# Mutating a minibinder against SsrA-binding protein

The target is SsrA-binding protein from Chloroflexota: MKPTADTKLVATNRKAHFDYYLEEKFEAGLALLGTEIKSVRAGGVQLRDGYVAEQKGELWLLNVHIAPYSMSQNNHEALRPRKLLLHKREIKKLAVKLRASGYTIVALSMYLRGGHAKAELAVARGKQQHDKRQAISKRESDLAIRRELGRRR

The starting design is a helical minibinder of 87 residues: MTRVERWVRRIRRAIERYGGRAPKARMALRHLERIARAVARGDREELRRAVRAFRWDPQGIRALAALPEAKADPGFQRFLRAVERAQ

The predicted pose of the binder on its target:
Amino acid sequence: MKPTADTKLVATNRKAHFDYYLEEKFEAGLALLGTEIKSVRAGGVQLRDGYVAEQKGELWLLNVHIAPYSMSQNNHEALRPRKLLLHKREIKKLAVKLRASGYTIVALSMYLRGGHAKAELAVARGKQQHDKRQAISKRESDLAIRRELGRRR
Amino acid sequence: MTRVERWVRRIRRAIERYGGRAPKARMALRHLERIARAVARGDREELRRAVRAFRWDPQGIRALAALPEAKADPGFQRFLRAVERAQ
Repeated sequence: MKPTADTKLVATNRKAHFDYYLEEKFEAGLALLGTEIKSVRAGGVQLRDGYVAEQKGELWLLNVHIAPYSMSQNNHEALRPRKLLLHKREIKKLAVKLRASGYTIVALSMYLRGGHAKAELAVARGKQQHDKRQAISKRESDLAIRRELGRRR
Repeated sequence: MTRVERWVRRIRRAIERYGGRAPKARMALRHLERIARAVARGDREELRRAVRAFRWDPQGIRALAALPEAKADPGFQRFLRAVERAQ
């Protein structure tokens, strides 16, 4: 859709696809501090646990680690909540989806475009522990069958 | 083991059981884990930061409070209410 010539990928959340069915994806700007933008440019971002919460009519990106900038004495808190830059109409729509049972909004990637920090986010529905539950369910079924056969015999 | 570490263990086990049904609680658990680490280290400044960040997620706090294991623990309920009121 957009040219990627001036877009630099900084971080991805590779684990999100294991934990969630990812539905609607959207882009948001991030309100970053000066020391945060420097660390983002250097690639000092961990996005693994990043997710969105609603507070006071805004959406906030939580649990994204942005490393302190090594040469600054006036550094940011690494896990500071960061405001998403979205239109008010978008915030209202996403807040409704976020409130729905079984849903959250997760961070998928962070990148720089035109010198501005952006994040790709997704409305996410939690997966059941499908592989664990299938294995447990099959194992439980196998055990039940064996017990039944043993008792009758 | 600290009180908050016991809560983390109990809640983590609950979330593993309910994983797909409690995504907000699953995400909010990270704040409780951060608080537990700060308490264990005696790091008051980190504790203050962790509590402040946790309070930014009122839906996550509500999701944790709603877990059956959390409902069974009045001390945890009081703790979550205190987080909501902290400055």

The site centers on target strands carrying Tyr20, Tyr51, Trp60 and Leu62. Around them lie the acidic Asp19, Asp49 and Glu77, the greasy loop residues Leu79 and Pro81, and a helix ending near Leu98. The binder meets this surface mainly with helices 2 and 3.

Every structure and outcome here is a computed prediction, with no binding measurement behind it. Each round mutates the parent, meaning the best design so far.

## R34Y

Binder Arg34, in helix 2, rests against target Leu79. Does R34Y tend to improve or spoil binding? It spoils predicted binding badly.

Tyrosine still meets Leu79, but binder Arg55 loses its backbone hydrogen bond to target Gln55. The site may prefer a flexible, positive side chain to a rigid ring.

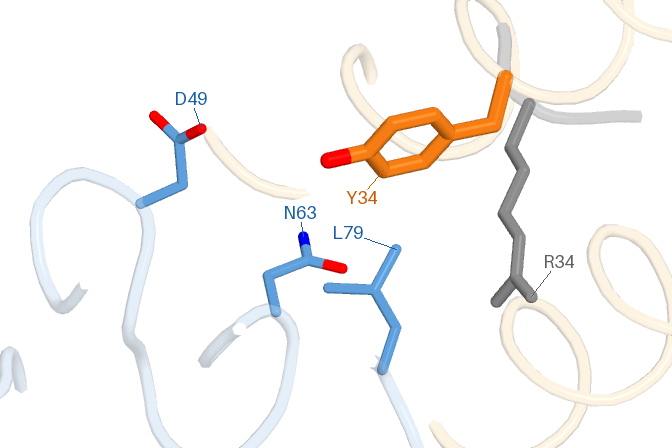
R34Y near target Asp49, Asn63 and Leu79, with the old side chain gray, the new one orange and target residues blue. In every panel, a dashed line is a polar contact in that particular model; the text goes by what most predictions agree on, which may be fewer bonds.

## R55I

Binder Arg55, in helix 3, makes that backbone bond to target Gln55. Would R55I mature affinity? No, it erodes predicted affinity.

Isoleucine only grazes Gln55. Binder Gln59 gains target Leu98, while binder Lys24 loses target Arg99. A backbone bond needs no particular side chain, so isoleucine's branched shape may be disturbing the local fit.

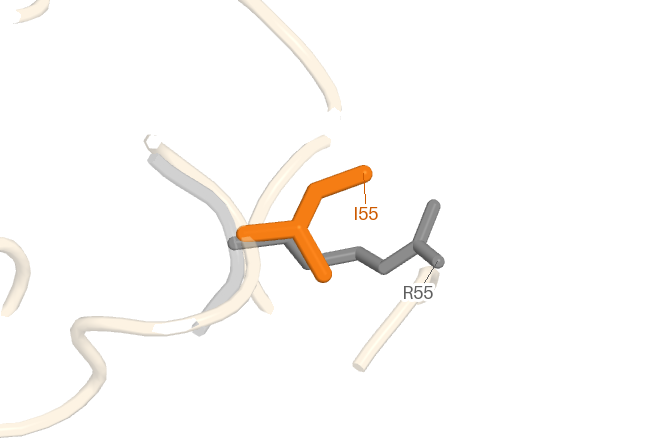
R55I, with no target residue close enough to draw.

## R49Q

Binder Arg49, in helix 3, lies against target Glu77. Does R49Q give better affinity than the parent has? Yes, predicted affinity is better, and this becomes the parent.

Glutamine keeps the contact. Arginine had no salt bridge here to lose, though the contacts don't explain the gain.

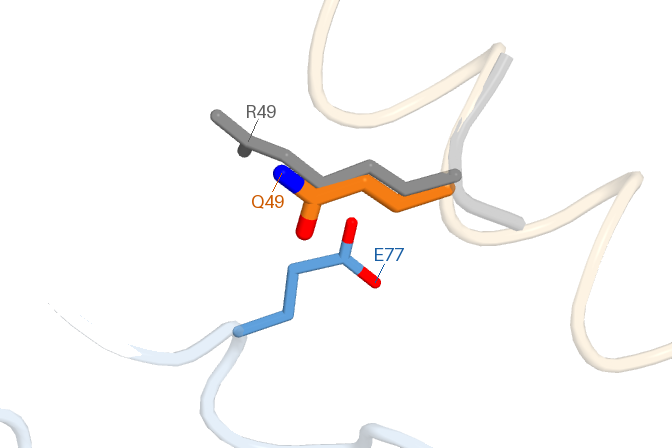
R49Q beside target Glu77.

## R52Q

A turn along, binder Arg52 does form a salt bridge with target Glu77. Does R52Q help or hurt? It seems to do neither in the prediction, so the parent stays.

Glutamine makes no lasting target contact, suggesting that the bridge contributes little.

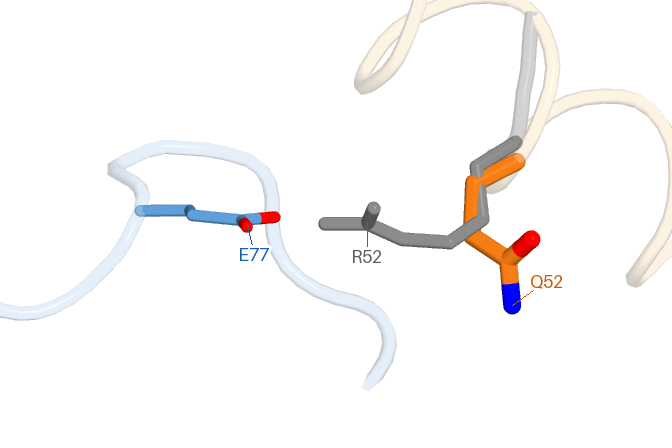
R52Q near target Glu77.

## Q49P

Binder Gln49 sits against target Glu77. Is Q49P an affinity-maturing change? No, predicted affinity stays flat, and glutamine remains.

Proline hardly reaches Glu77, and binder Glu45 no longer sits close to that like charge. Lost contact and eased repulsion may cancel.

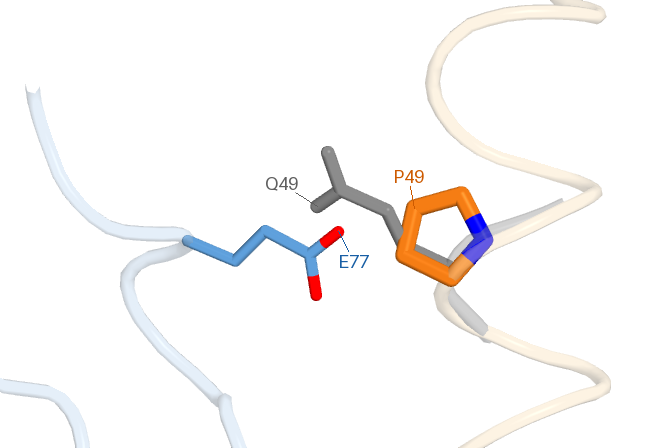
Q49P near target Glu77.

## K24D

Binder Lys24, in helix 2, hydrogen-bonds to the backbone of target Leu98, Ala100 and Tyr103, and leans on Leu98 and Arg99. Does K24D beat the parent? No, predicted binding is far poorer.

The model finds no reliable placement for the binder. Backbone carbonyls at a helix end welcome a positive hydrogen-bond donor, and short, negative aspartate probably can neither reach nor satisfy them.

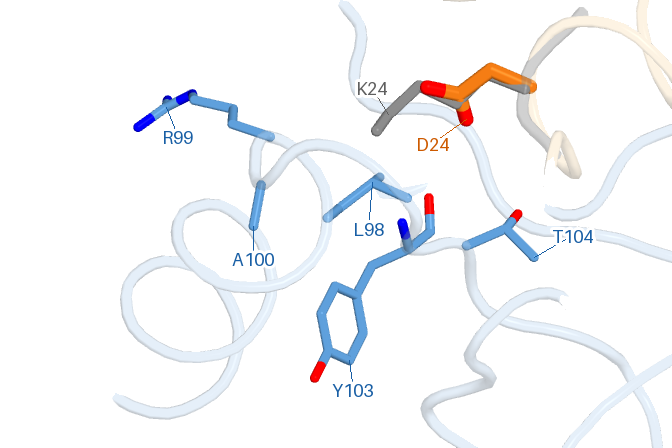
K24D laid onto the parent's pose, with target Leu98, Arg99, Ala100, Tyr103 and Thr104.

## G19Q

Binder Gly19, in helix 1, has no stable target contact. Does G19Q improve binding or spoil it? Neither, by the prediction, and it is not kept.

Glutamine reaches target Gln129, but this peripheral contact apparently adds little.

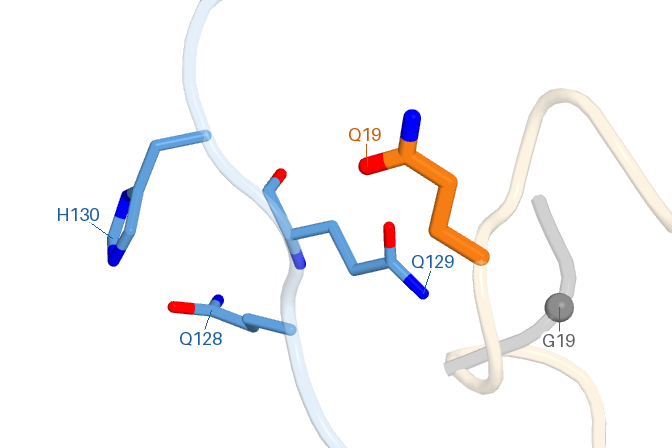
G19Q near target Gln128, Gln129 and His130.

## E16D, R26N, R52K and D57L

Binder Glu16 grazes target Lys132, while binder Arg26 and Arg52 form salt bridges with target Asp19 and Glu77. The binder's loop residue Asp57 hydrogen-bonds to target Tyr51 and also touches Ala53 and Leu62. Would these four mutations mature affinity? No, predicted affinity falls sharply.

No dependable pose emerges. Asparagine cannot form Arg26's bridge and leucine cannot make a side-chain hydrogen bond, but no single mutation can be blamed.

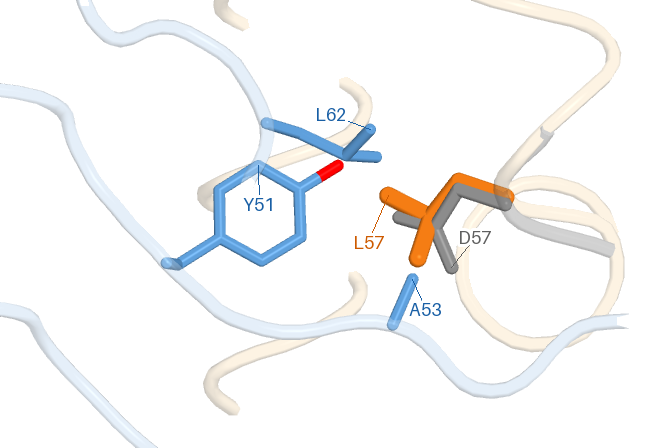
D57L laid onto the parent's pose, with target Tyr51, Ala53 and Leu62.

## P23E

Binder Pro23, early in helix 2, nestles against target Gly102, Tyr103 and Thr104. Does P23E give better affinity? No, predicted affinity is poorer.

The binder shifts, and glutamate hydrogen-bonds to target Tyr20, keeping only Thr104 of the old partners. Proline's compact ring probably fits this patch better.

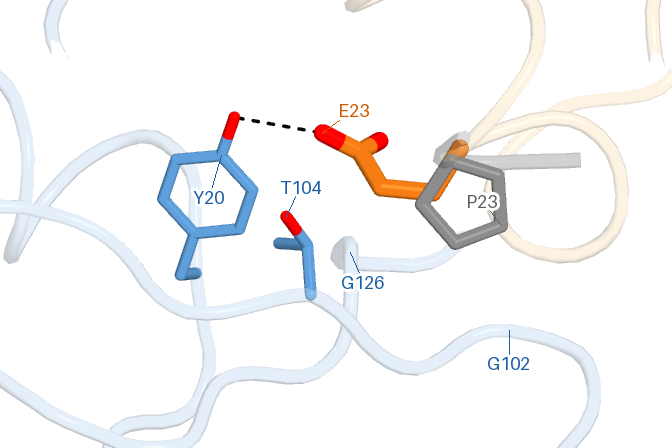
P23E, the old binder laid onto the new pose, with target Tyr20, Gly102, Thr104 and Gly126.

## Q49D

Binder Gln49 touches target Glu77. What does Q49D do to binding? It spoils it, according to the model.

Aspartate puts a negative charge beside Glu77, the likely cost. The pose moves, binder Glu45 leaves Glu77, and binder Arg34 forms a salt bridge with it, evidently without making up the loss.

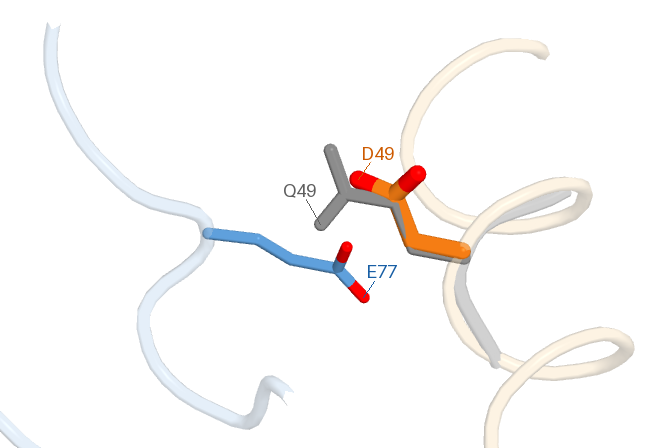
Q49D beside target Glu77.

## I15V, R21I, R55A and Q59N

Binder Ile15 has no steady partner. In this parent, binder Arg21 only brushes target Gly102, binder Arg55 brushes target Gln55, and binder Gln59 brushes target Glu54, Leu98 and Arg99. Does this set mature affinity? No, predicted affinity is about level, and the parent stays.

The replacements also make faint contacts or none, which may explain the indifference.

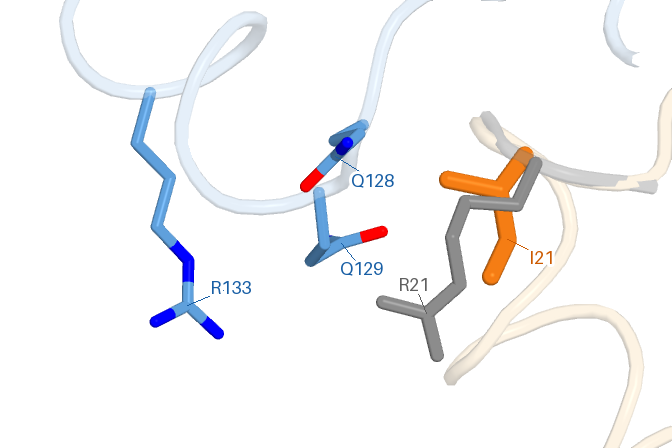
R21I near target Gln128, Gln129 and Arg133.

## A53V

Binder Ala53, in helix 3, falls just short of proper contact with target Leu62 and Pro81. Does A53V improve on the parent? Yes, predicted affinity is better, and the mutation carries forward.

The pose adjusts and valine settles against Pro81. Its extra carbons probably fill a small hydrophobic gap.

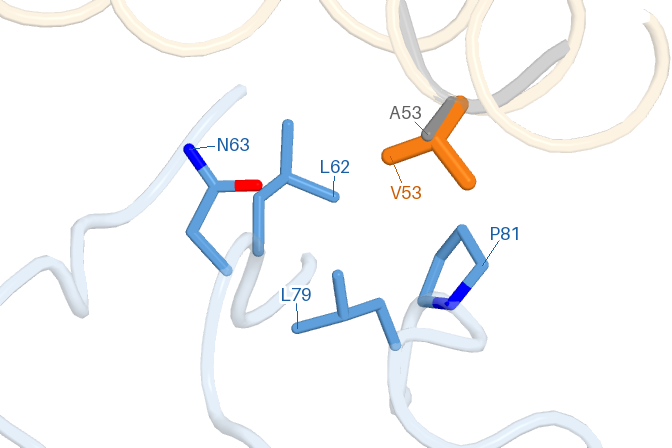
A53V, the old binder laid onto the new pose, with target Leu62, Asn63, Leu79 and Pro81.

## H31Y

Binder His31, in helix 2, hydrogen-bonds to target Tyr51. Does H31Y help or harm binding? It does great harm in the prediction.

Tyrosine touches Tyr51 without that bond, and the binder moves. Binder Arg26 gains a hydrogen bond to target Tyr20, but binder Gly20, Lys24 and Arg34 lose target Lys127, Arg99 and Leu79, respectively. The larger ring probably lacks room.

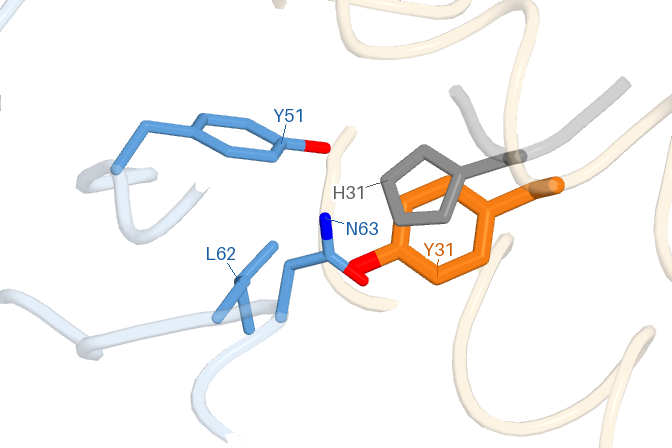
H31Y with target Tyr51, Leu62 and Asn63.

## I61L

Binder Ile61, in helix 4, makes no consistent target contact. Would I61L mature affinity? No, predicted affinity holds steady, and isoleucine stays.

The pose shifts, but leucine finds no partner either.

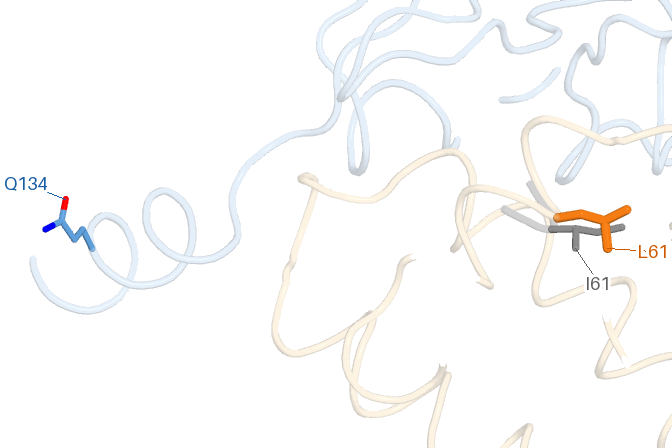
I61L near target Gln134.

## M27L, V53A, W56K and G75E

Binder Met27 lies on target Tyr20 and Tyr51, and binder Val53 on target Pro81. Binder Trp56 spans target Gln55, Trp60, Leu62 and Pro81, while binder Gly75 skims target Glu148. Is this combination better than the parent? No, predicted affinity is much poorer.

The model cannot place the binder with confidence. Undoing the valine and trading an aromatic ring for a charge plausibly strips the hydrophobic patch, though the four effects cannot be separated.

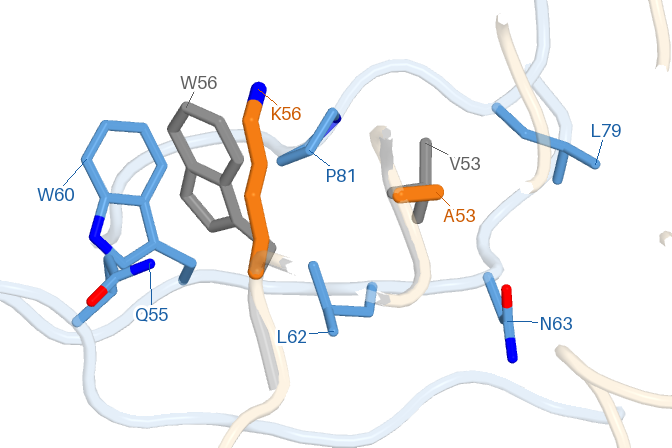
W56K and V53A laid onto the parent's pose, with target Gln55, Trp60, Leu62, Asn63, Leu79 and Pro81.

## R6Y, W56Y, R78M and R85M

Binder Trp56 covers that same patch. Binder Arg6 and Arg85 graze target Arg152 and Ser141, and binder Arg78 bridges to target Glu148 while sitting near the like charge of Arg151. Do these mutations improve or spoil binding? They improve predicted binding, and all four carry forward.

Tyr56 keeps tryptophan's partners, and the other three make no lasting target contact. In the shifted pose, binder Pro58 meets target Gln55 and binder Gly20 loses its backbone bond to target Lys127. A smaller ring or less positive charge facing a basic target could help, but neither is tested alone.

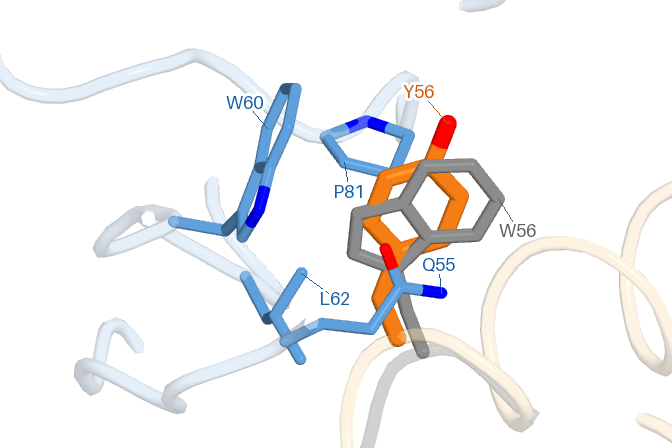
W56Y with target Gln55, Trp60, Leu62 and Pro81.

## R17D, R26V, M27A and R34L

Binder Arg17 has no regular partner. Binder Arg26 bridges to target Asp19, binder Met27 covers target Tyr20 and Tyr51, and binder Arg34 touches target Leu79. Would this set mature affinity? No, it severely erodes predicted affinity.

Asp17 gains a backbone hydrogen bond to target Gln129 and Leu34 keeps Leu79, but Val26 loses Asp19 and Ala27 loses Tyr20. The pose moves, and binder Pro58 leaves target Gln55. Helix 2's combined losses are a plausible cause.

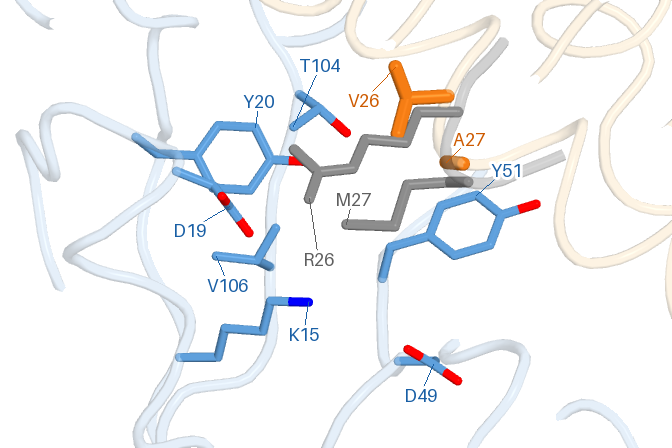
M27A and R26V with target Lys15, Asp19, Tyr20, Asp49, Tyr51, Thr104 and Val106.

## What this target wants

The best design carries R6Y, R49Q, A53V, W56Y, R78M and R85M. It is predicted to bind far better than the start, with a confidently modelled interface.

Its sequence is: MTRVEYWVRRIRRAIERYGGRAPKARMALRHLERIARAVARGDREELRQAVRVFRYDPQGIRALAALPEAKADPGFQMFLRAVEMAQ

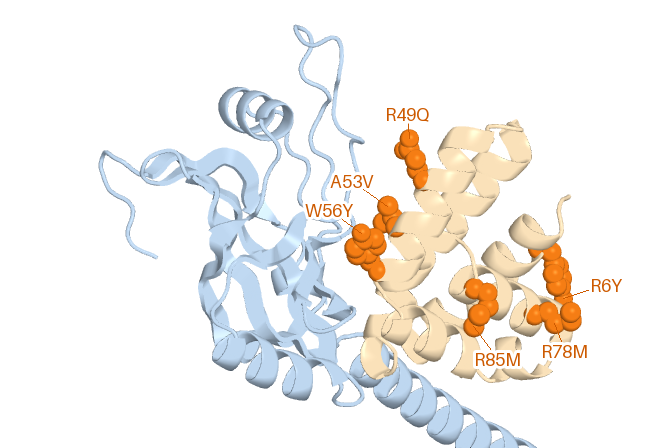
The final complex, with the target pale blue, the binder pale orange and side chains that differ from the start as orange spheres.

On binder helix 2, the predictions favor compact Pro23 against target Gly102 through Thr104, Lys24 donating to the target backbone, His31 bonding to target Tyr51, and Arg34 over target Leu79. The best design also retains Met27 on the target's tyrosines, Arg26 and Arg30 opposite target Asp19 and Asp49, and Asp57 bonding to Tyr51, though none of these is tested alone.

On helix 3, they favor a neutral residue at 49, valine at 53 against target Pro81, and an aromatic ring at 56 over target Trp60 and Leu62. The salt bridge from binder Arg52 appears dispensable.

The changes to avoid, by these predictions, are acids at binder positions 23, 24 and 49, tyrosine at 31 or 34, and isoleucine at 55.